Edits to a nanobody directed at a ParE-like toxin

Target, a ParE-like toxin domain-containing protein from Pseudomonadota: MKPNYKPPFSRFVKKAHKPLQLAIEDAVEEICENPEIGEAKVGDLTGIWVYKFKFNRQEYLVAYRPPTPVETEQGAKVELLIIDFYQVGSHENFYDELKRYLRAEG

Starting nanobody (VHH): QVQLVESGGGLVRTGGSLRLSCAASGSVGRILYTKWYRQAPGLQREWIATIFFRGKKSYASSVEGRFTGSRENEETVYLYLNNLEPEDTAVYYCEVLHFRTGENYWGQGTQVTVSS

Folding the sequences together gives this model.
Amino acid sequence: MKPNYKPPFSRFVKKAHKPLQLAIEDAVEEICENPEIGEAKVGDLTGIWVYKFKFNRQEYLVAYRPPTPVETEQGAKVELLIIDFYQVGSHENFYDELKRYLRAEG
Amino acid sequence: QVQLVESGGGLVRTGGSLRLSCAASGSVGRILYTKWYRQAPGLQREWIATIFFRGKKSYASSVEGRFTGSRENEETVYLYLNNLEPEDTAVYYCEVLHFRTGENYWGQGTQVTVSS
């Protein structure tokens, strides 16, 4: 599957130091290979999944949207499907920031 | 400027083997994956393999068990084609995805011809 990076994700990665960038790249690879590796969210975050990883004893979260069942059925091949990456960051304020972004995106 | 060069194609007999190479030159940054495709005359381009930077791999069912991908280093990926059949005759392409930009790069292709 091909990643699509949303602005909050891209901004965080751009500001991160190289070692953290590499750890985030590893997380993106895991998700692109197996989108079900994260946890599906509910309520205000329905359709969003979150994958957790540790870097320097700190837990980081990656919020993403895999293809829907409809998109998968209409897609010609899995490698042509897109995963939207919304946000990456530490646990503090992660969900509040994510919810604000999703509401502004509409 | 990034350039991709596929090589290793050629003419082989049925049952033969080839090793294709996808080599990136220039500064590409961190690569997320290298994918292999093929296109026979008059047919659609077919995805055949994905090699992730960390070495995880997946294959199309048409080539699984016969084709094996491997990463040699940050710049070069190989595709080993074994037990080749005339139906494998095609131009083989690699695609490299740059992690941070999401931009992809394509090579020009290498011809594989399998004779009866």

The site comprised a target strand (K2, P3, Y5), a helical surface on which the nonpolar L22, V28 and C32 lay among the acidic E25, D26, E29, E30 and E33, and the sequence-distant E79. Nanobody numbering is sequential. All structures and outcomes were computed, and no affinity was measured. Each round was made on the best design so far, called the baseline.

Round 1. The edits were L32Y/R54K. Binder L32, in CDR1, lay against target P3, V28 and E29, while R54, in CDR2, formed a salt bridge with D26 and a backbone hydrogen bond to E29. The pair seemed to diminish predicted affinity greatly and was dropped. No reliable complex emerged. Tyrosine may have crowded its neighbors, or lysine may have bridged less well than arginine, but the effects were not separated.

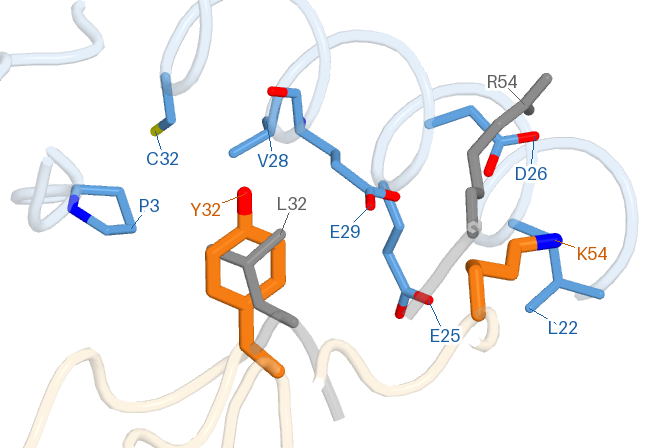
L32Y/R54K near target P3, D26, V28 and E29, with old side chains gray, new ones orange and target residues blue. Each close-up shows one of several predicted models, with close polar atoms joined by dashes; the text counts only contacts that most of the models share.

Round 2. L97W/R100P altered CDR3, where L97 rested on target K2 and P3 and R100 grazed Y5, V13, K14 and Q21. For this variant, predicted association was disfavored relative to the baseline, and neither edit was kept. Its placement was uncertain. Either the bulk of tryptophan beside the target strand or the backbone restriction imposed by proline could have been responsible.

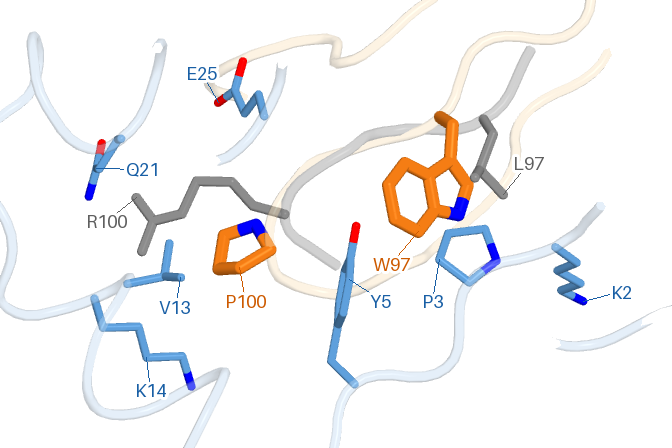
L97W/R100P with target K2, P3, Y5, V13, K14 and Q21.

Round 3. R30I replaced a CDR1 arginine that contacted target L22 and formed a salt bridge with E25. Modelling suggested that the edit hindered recognition, so R30 stayed. The variant could not be positioned with confidence. Isoleucine might suit L22, but it cannot pair with a carboxylate, and the loss of positive charge beside this acidic helix was the likely cost.

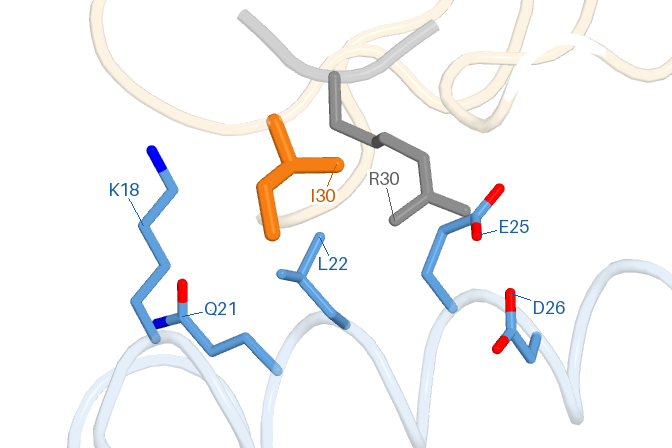
R30I with target L22, E25 and D26.

Round 4. The edits were F52Y/G102A. F52, in CDR2, lay against target E29, C32 and E33, and G102, in CDR3, only brushed K2 and Y5. Together the edits seemed to enhance predicted affinity, and both entered the baseline. Y52 kept the same partners, while A102 now rested against Y5. The added methyl may have filled space or steadied the loop, and the hydroxyl may have suited the polar surroundings. Neither edit could be credited alone.

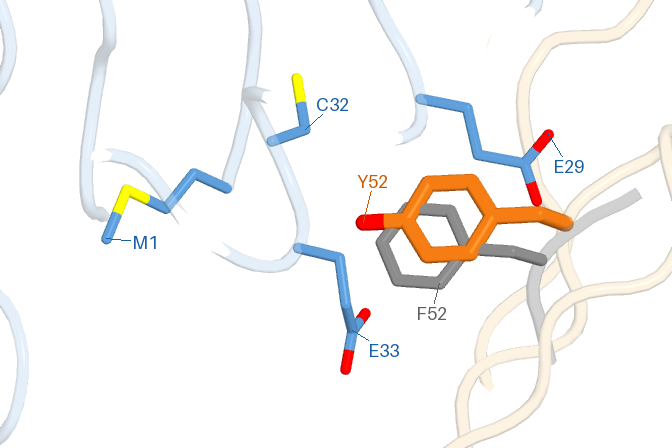
F52Y with target M1, E29, C32 and E33.

Round 5. Y33E/R100L changed two peripheral residues: Y33, in CDR1, skimmed target M1 and K2, and R100 skimmed Y5, V13 and Q21. Predicted association was strongly disfavored relative to the baseline, which was retained. No dependable binding geometry was found. The sparse original contacts did not explain so large a drop, although both edits made the binder more negative, which plausibly suited the acidic site poorly.

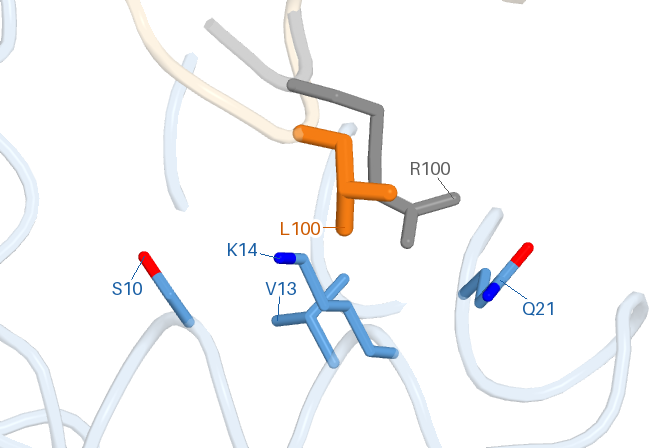
R100L with target S10, V13, K14 and Q21.

Round 6. Y52Q/S58A fell in CDR2, where Y52 covered target E29, C32 and E33 and S58 made only glancing contact with E33. The model suggested that the pair severely hindered recognition, and it was discarded. The complex was poorly defined. Glutamine is polar but lacks the flat ring that had covered the helix, a plausible cause, though loss of the serine hydroxyl may have contributed.

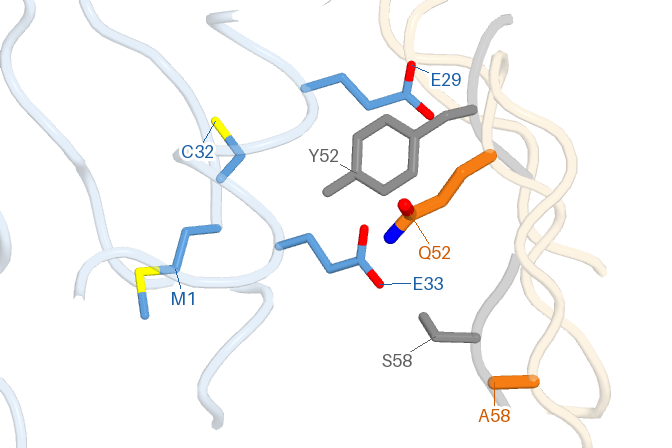
Y52Q/S58A with target M1, E29, C32 and E33.

Round 7. L32Y was made alone, at a leucine that now touched target P3 and V28. It seemed to diminish predicted affinity sharply and was not adopted. Again no trustworthy placement resulted. The edit was thus costly without R54K, probably because a rigid phenol ring fitted poorly where the target's strand and helix met.

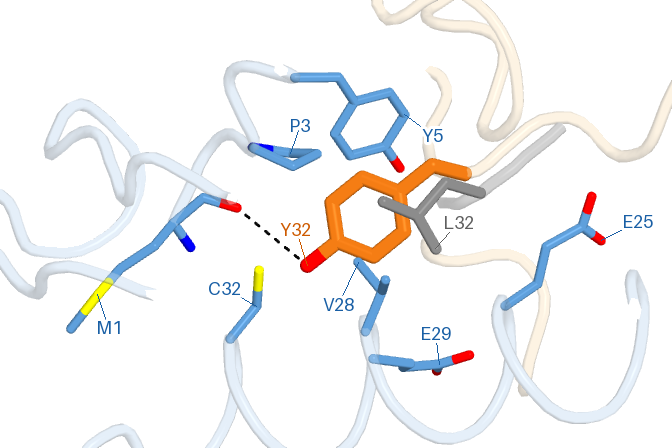
L32Y with target P3, Y5, V28, E29 and C32.

Round 8. F99Y/A102P changed CDR3. F99 made a backbone hydrogen bond to target Y5 and leaned on E25 and V28, while A102 adjoined Y5. Predicted association was heavily disfavored, and the baseline stood. The variant had no well-supported orientation. The added hydroxyl may have lacked room against the helix, or proline may have distorted the loop beside Y5.

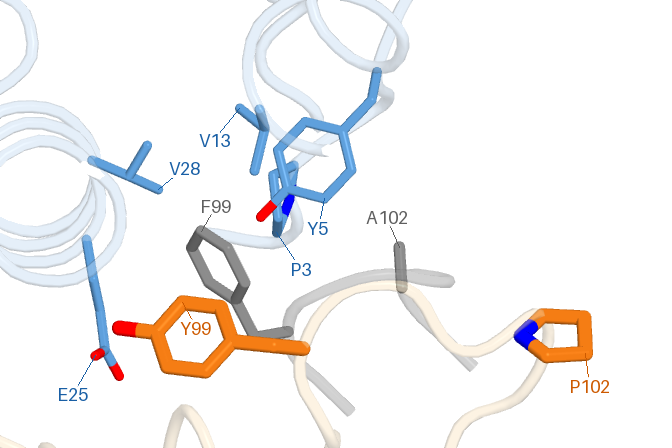
F99Y/A102P laid onto the earlier design's pose, with target P3, Y5, E25 and V28.

Round 9. F99L replaced the same phenylalanine, with its hydrogen bond to target Y5 and its contacts with E25 and V28. The model suggested that the edit greatly enhanced recognition, and it was carried forward. L99 preserved those interactions and also reached E29. Elsewhere, binder R30 gained salt bridges to D26 and E29, and L32 exchanged V28 for C32, while Y52 lost contact with E29 and R54 with D26. The smaller, nonplanar side chain probably let the nanobody settle differently on the helix, bringing R30 among its acidic residues.

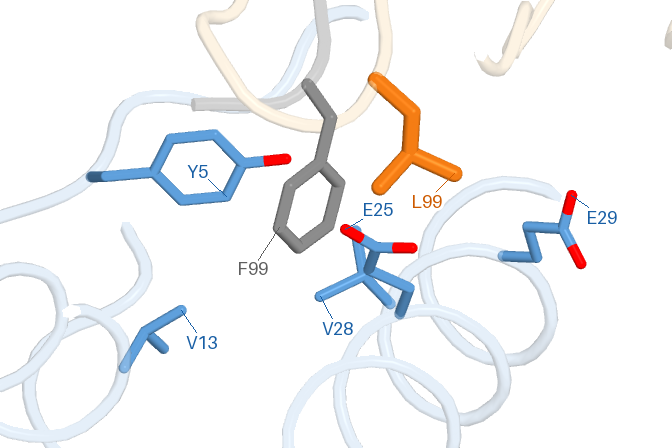
F99L with target Y5, E25, V28 and E29.

Round 10. The edits were R30Q/Y52W. R30 was paired with target E25, D26 and E29. Y52 now lay against E33 and E79, hydrogen-bonding to E79 and to the M1 backbone. The pair seemed to diminish predicted affinity greatly and was rejected. No credible complex was obtained. Glutamine cannot form salt bridges, and tryptophan is larger than tyrosine and lacks its hydroxyl, so either edit could have disrupted a polar network.

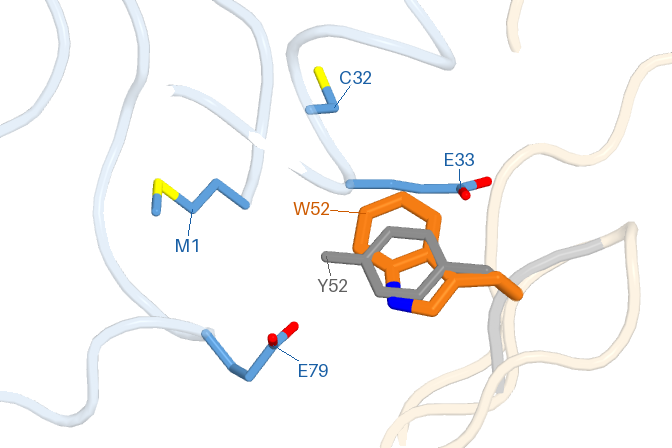
Y52W laid onto the earlier design's pose, with target M1, C32, E33 and E79.

Round 11. R30L/N104Q replaced the arginine bridging target E25, D26 and E29 and a CDR3 asparagine hydrogen-bonded to K2. Predicted association was strongly disfavored, leaving the baseline unchanged. The binding mode was unresolved. Loss of charge at position 30 was consistent with round 3, although the longer glutamine at 104 might also have misplaced the bond to K2.

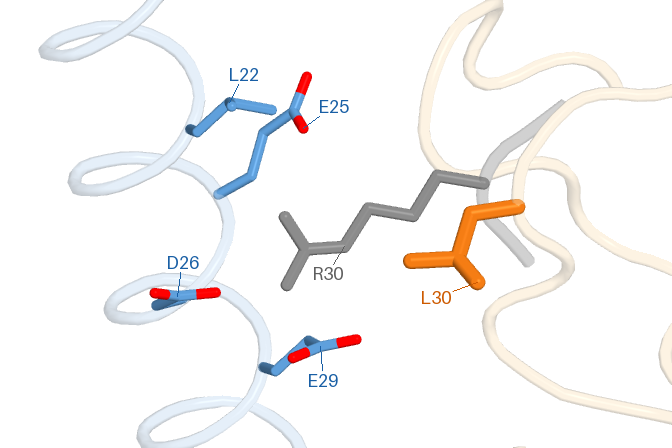
R30L laid onto the earlier design's pose, with target L22, E25, D26 and E29.

Round 12. L32Y was made in the baseline containing L99, where L32 contacted target P3, E29 and C32. The model suggested that it hindered recognition, and leucine was retained. This time the complex was defined, and Y32 kept the same partners. Binder R100 gained contact with Q21, but Y52 and K56 lost contact with E33, including the hydrogen bond from K56 to the E33 backbone. The larger ring was apparently accommodated at the expense of the hold of CDR2 on the helix.

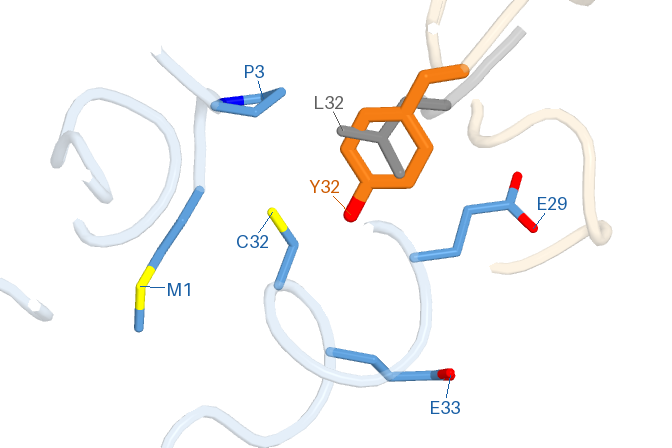
L32Y with target P3, E29, C32 and E33.

Round 13. T50D/S58D changed two CDR2 residues that touched target E79, with S58 also hydrogen-bonding to it. The pair seemed to diminish predicted affinity markedly and was set aside. The variant could not be reliably placed. Repulsion between the new carboxylates and E79 was the likely cause, though the share of each edit was unknown.

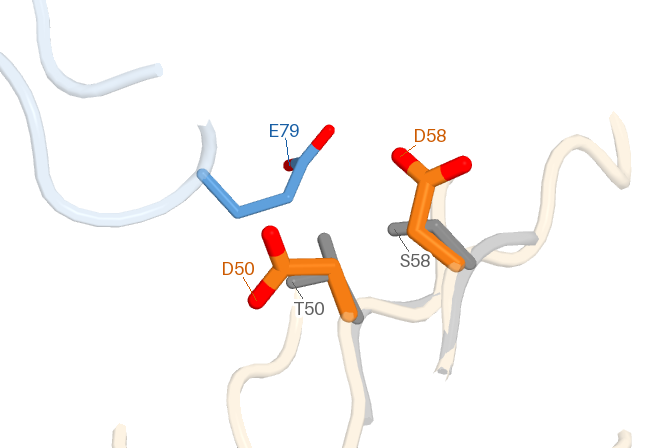
T50D/S58D laid onto the earlier design's pose, with target E79.

Round 14. F53R/H98L replaced a CDR2 and a CDR3 residue, neither of which consistently touched the target. Predicted association was favored over the baseline, and both edits were carried forward. R53 formed a salt bridge with target E29, L98 still made no persistent contact, and binder R100 gained contact with Q21. The added charge pair offered the simplest explanation, but an indirect effect of L98 on its loop was not excluded.

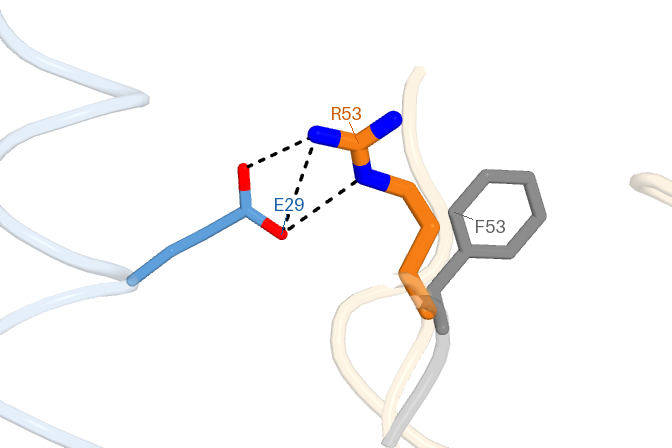
F53R with target E29.

Round 15. R30F/Y33W altered CDR1, where R30 bridged target E25, D26 and E29 and Y33 lightly touched M1 and K2. The model suggested that the pair hindered recognition, and it was not kept. F30 only grazed L22 and E25, whereas W33 lay against K2 and hydrogen-bonded to the M1 backbone. Binder Y52 gained contact with C32, R54 traded a salt bridge with E33 for a hydrogen bond to the D26 backbone, and R100 left Q21. The gains probably failed to offset the lost salt bridges, leaving the value of Y33W alone unknown.

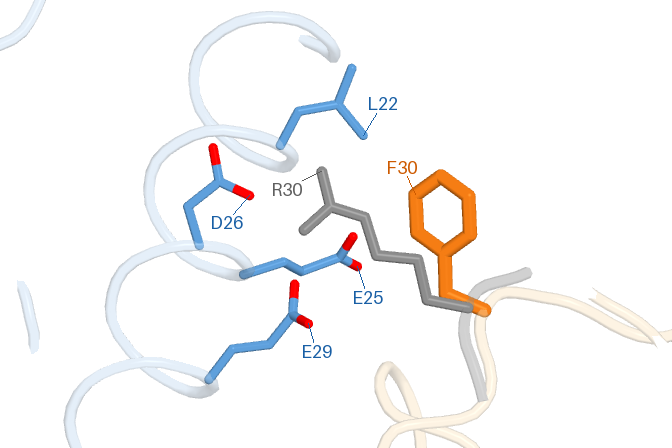
R30F with target L22, E25, D26 and E29.

Round 16. L99I replaced the leucine that met target E25, V28 and E29 and made a backbone hydrogen bond to Y5. The edit seemed to leave predicted affinity about intact, and the baseline kept L99. I99 reproduced all of these contacts, suggesting that aliphatic character and size mattered more here than the position of the branch.

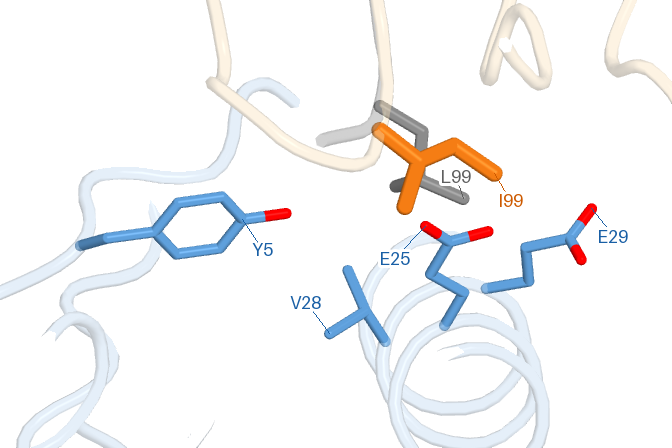
L99I with target Y5, E25, V28 and E29.

The best design, from round 14, carried F52Y/F53R/H98L/F99L/G102A. It had a confidently modelled interface and was predicted to bind far better than the starting nanobody.

Final sequence: QVQLVESGGGLVRTGGSLRLSCAASGSVGRILYTKWYRQAPGLQREWIATIYRRGKKSYASSVEGRFTGSRENEETVYLYLNNLEPEDTAVYYCEVLLLRTAENYWGQGTQVTVSS

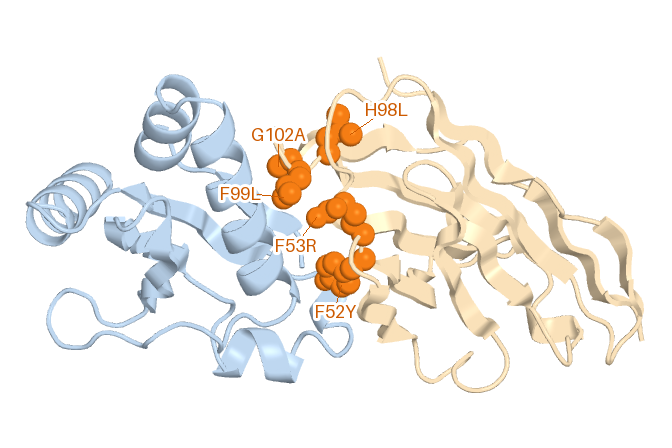
The final complex, with the target pale blue, the binder pale orange and side chains that differ from the start shown as orange spheres.

The predictions favored a binder that met the acidic helix with positive charge. Binder R30 paired with target E25, D26 and E29, and every variant lacking it fared worse, whether the substitute was polar, aliphatic or aromatic. R53 (with E29), R54 (with E30 and E33) and R100 (with E25) extended this pattern, although their separate contributions were not isolated.

Between the target's strand and helix, the predictions favored medium-sized aliphatic side chains. Leucine at binder position 99 gave the largest predicted gain and isoleucine matched it, each contacting V28 while the backbone bonded to Y5. Leucine was also preferred to tyrosine at 32, while L97 and the small A102 lined the strand. Around target E79, the favored design placed the neutral hydroxyl-bearing T50, Y52 and S58, supported by K35 and framework W47.

The predictions argued against removing R30 and against aromatic rings at 32 or 99. With less certainty, because these edits came in pairs, they also disfavored acidic residues at 33, 50 or 58, glutamine or tryptophan at 52, tryptophan at 97, and proline at 100 or 102.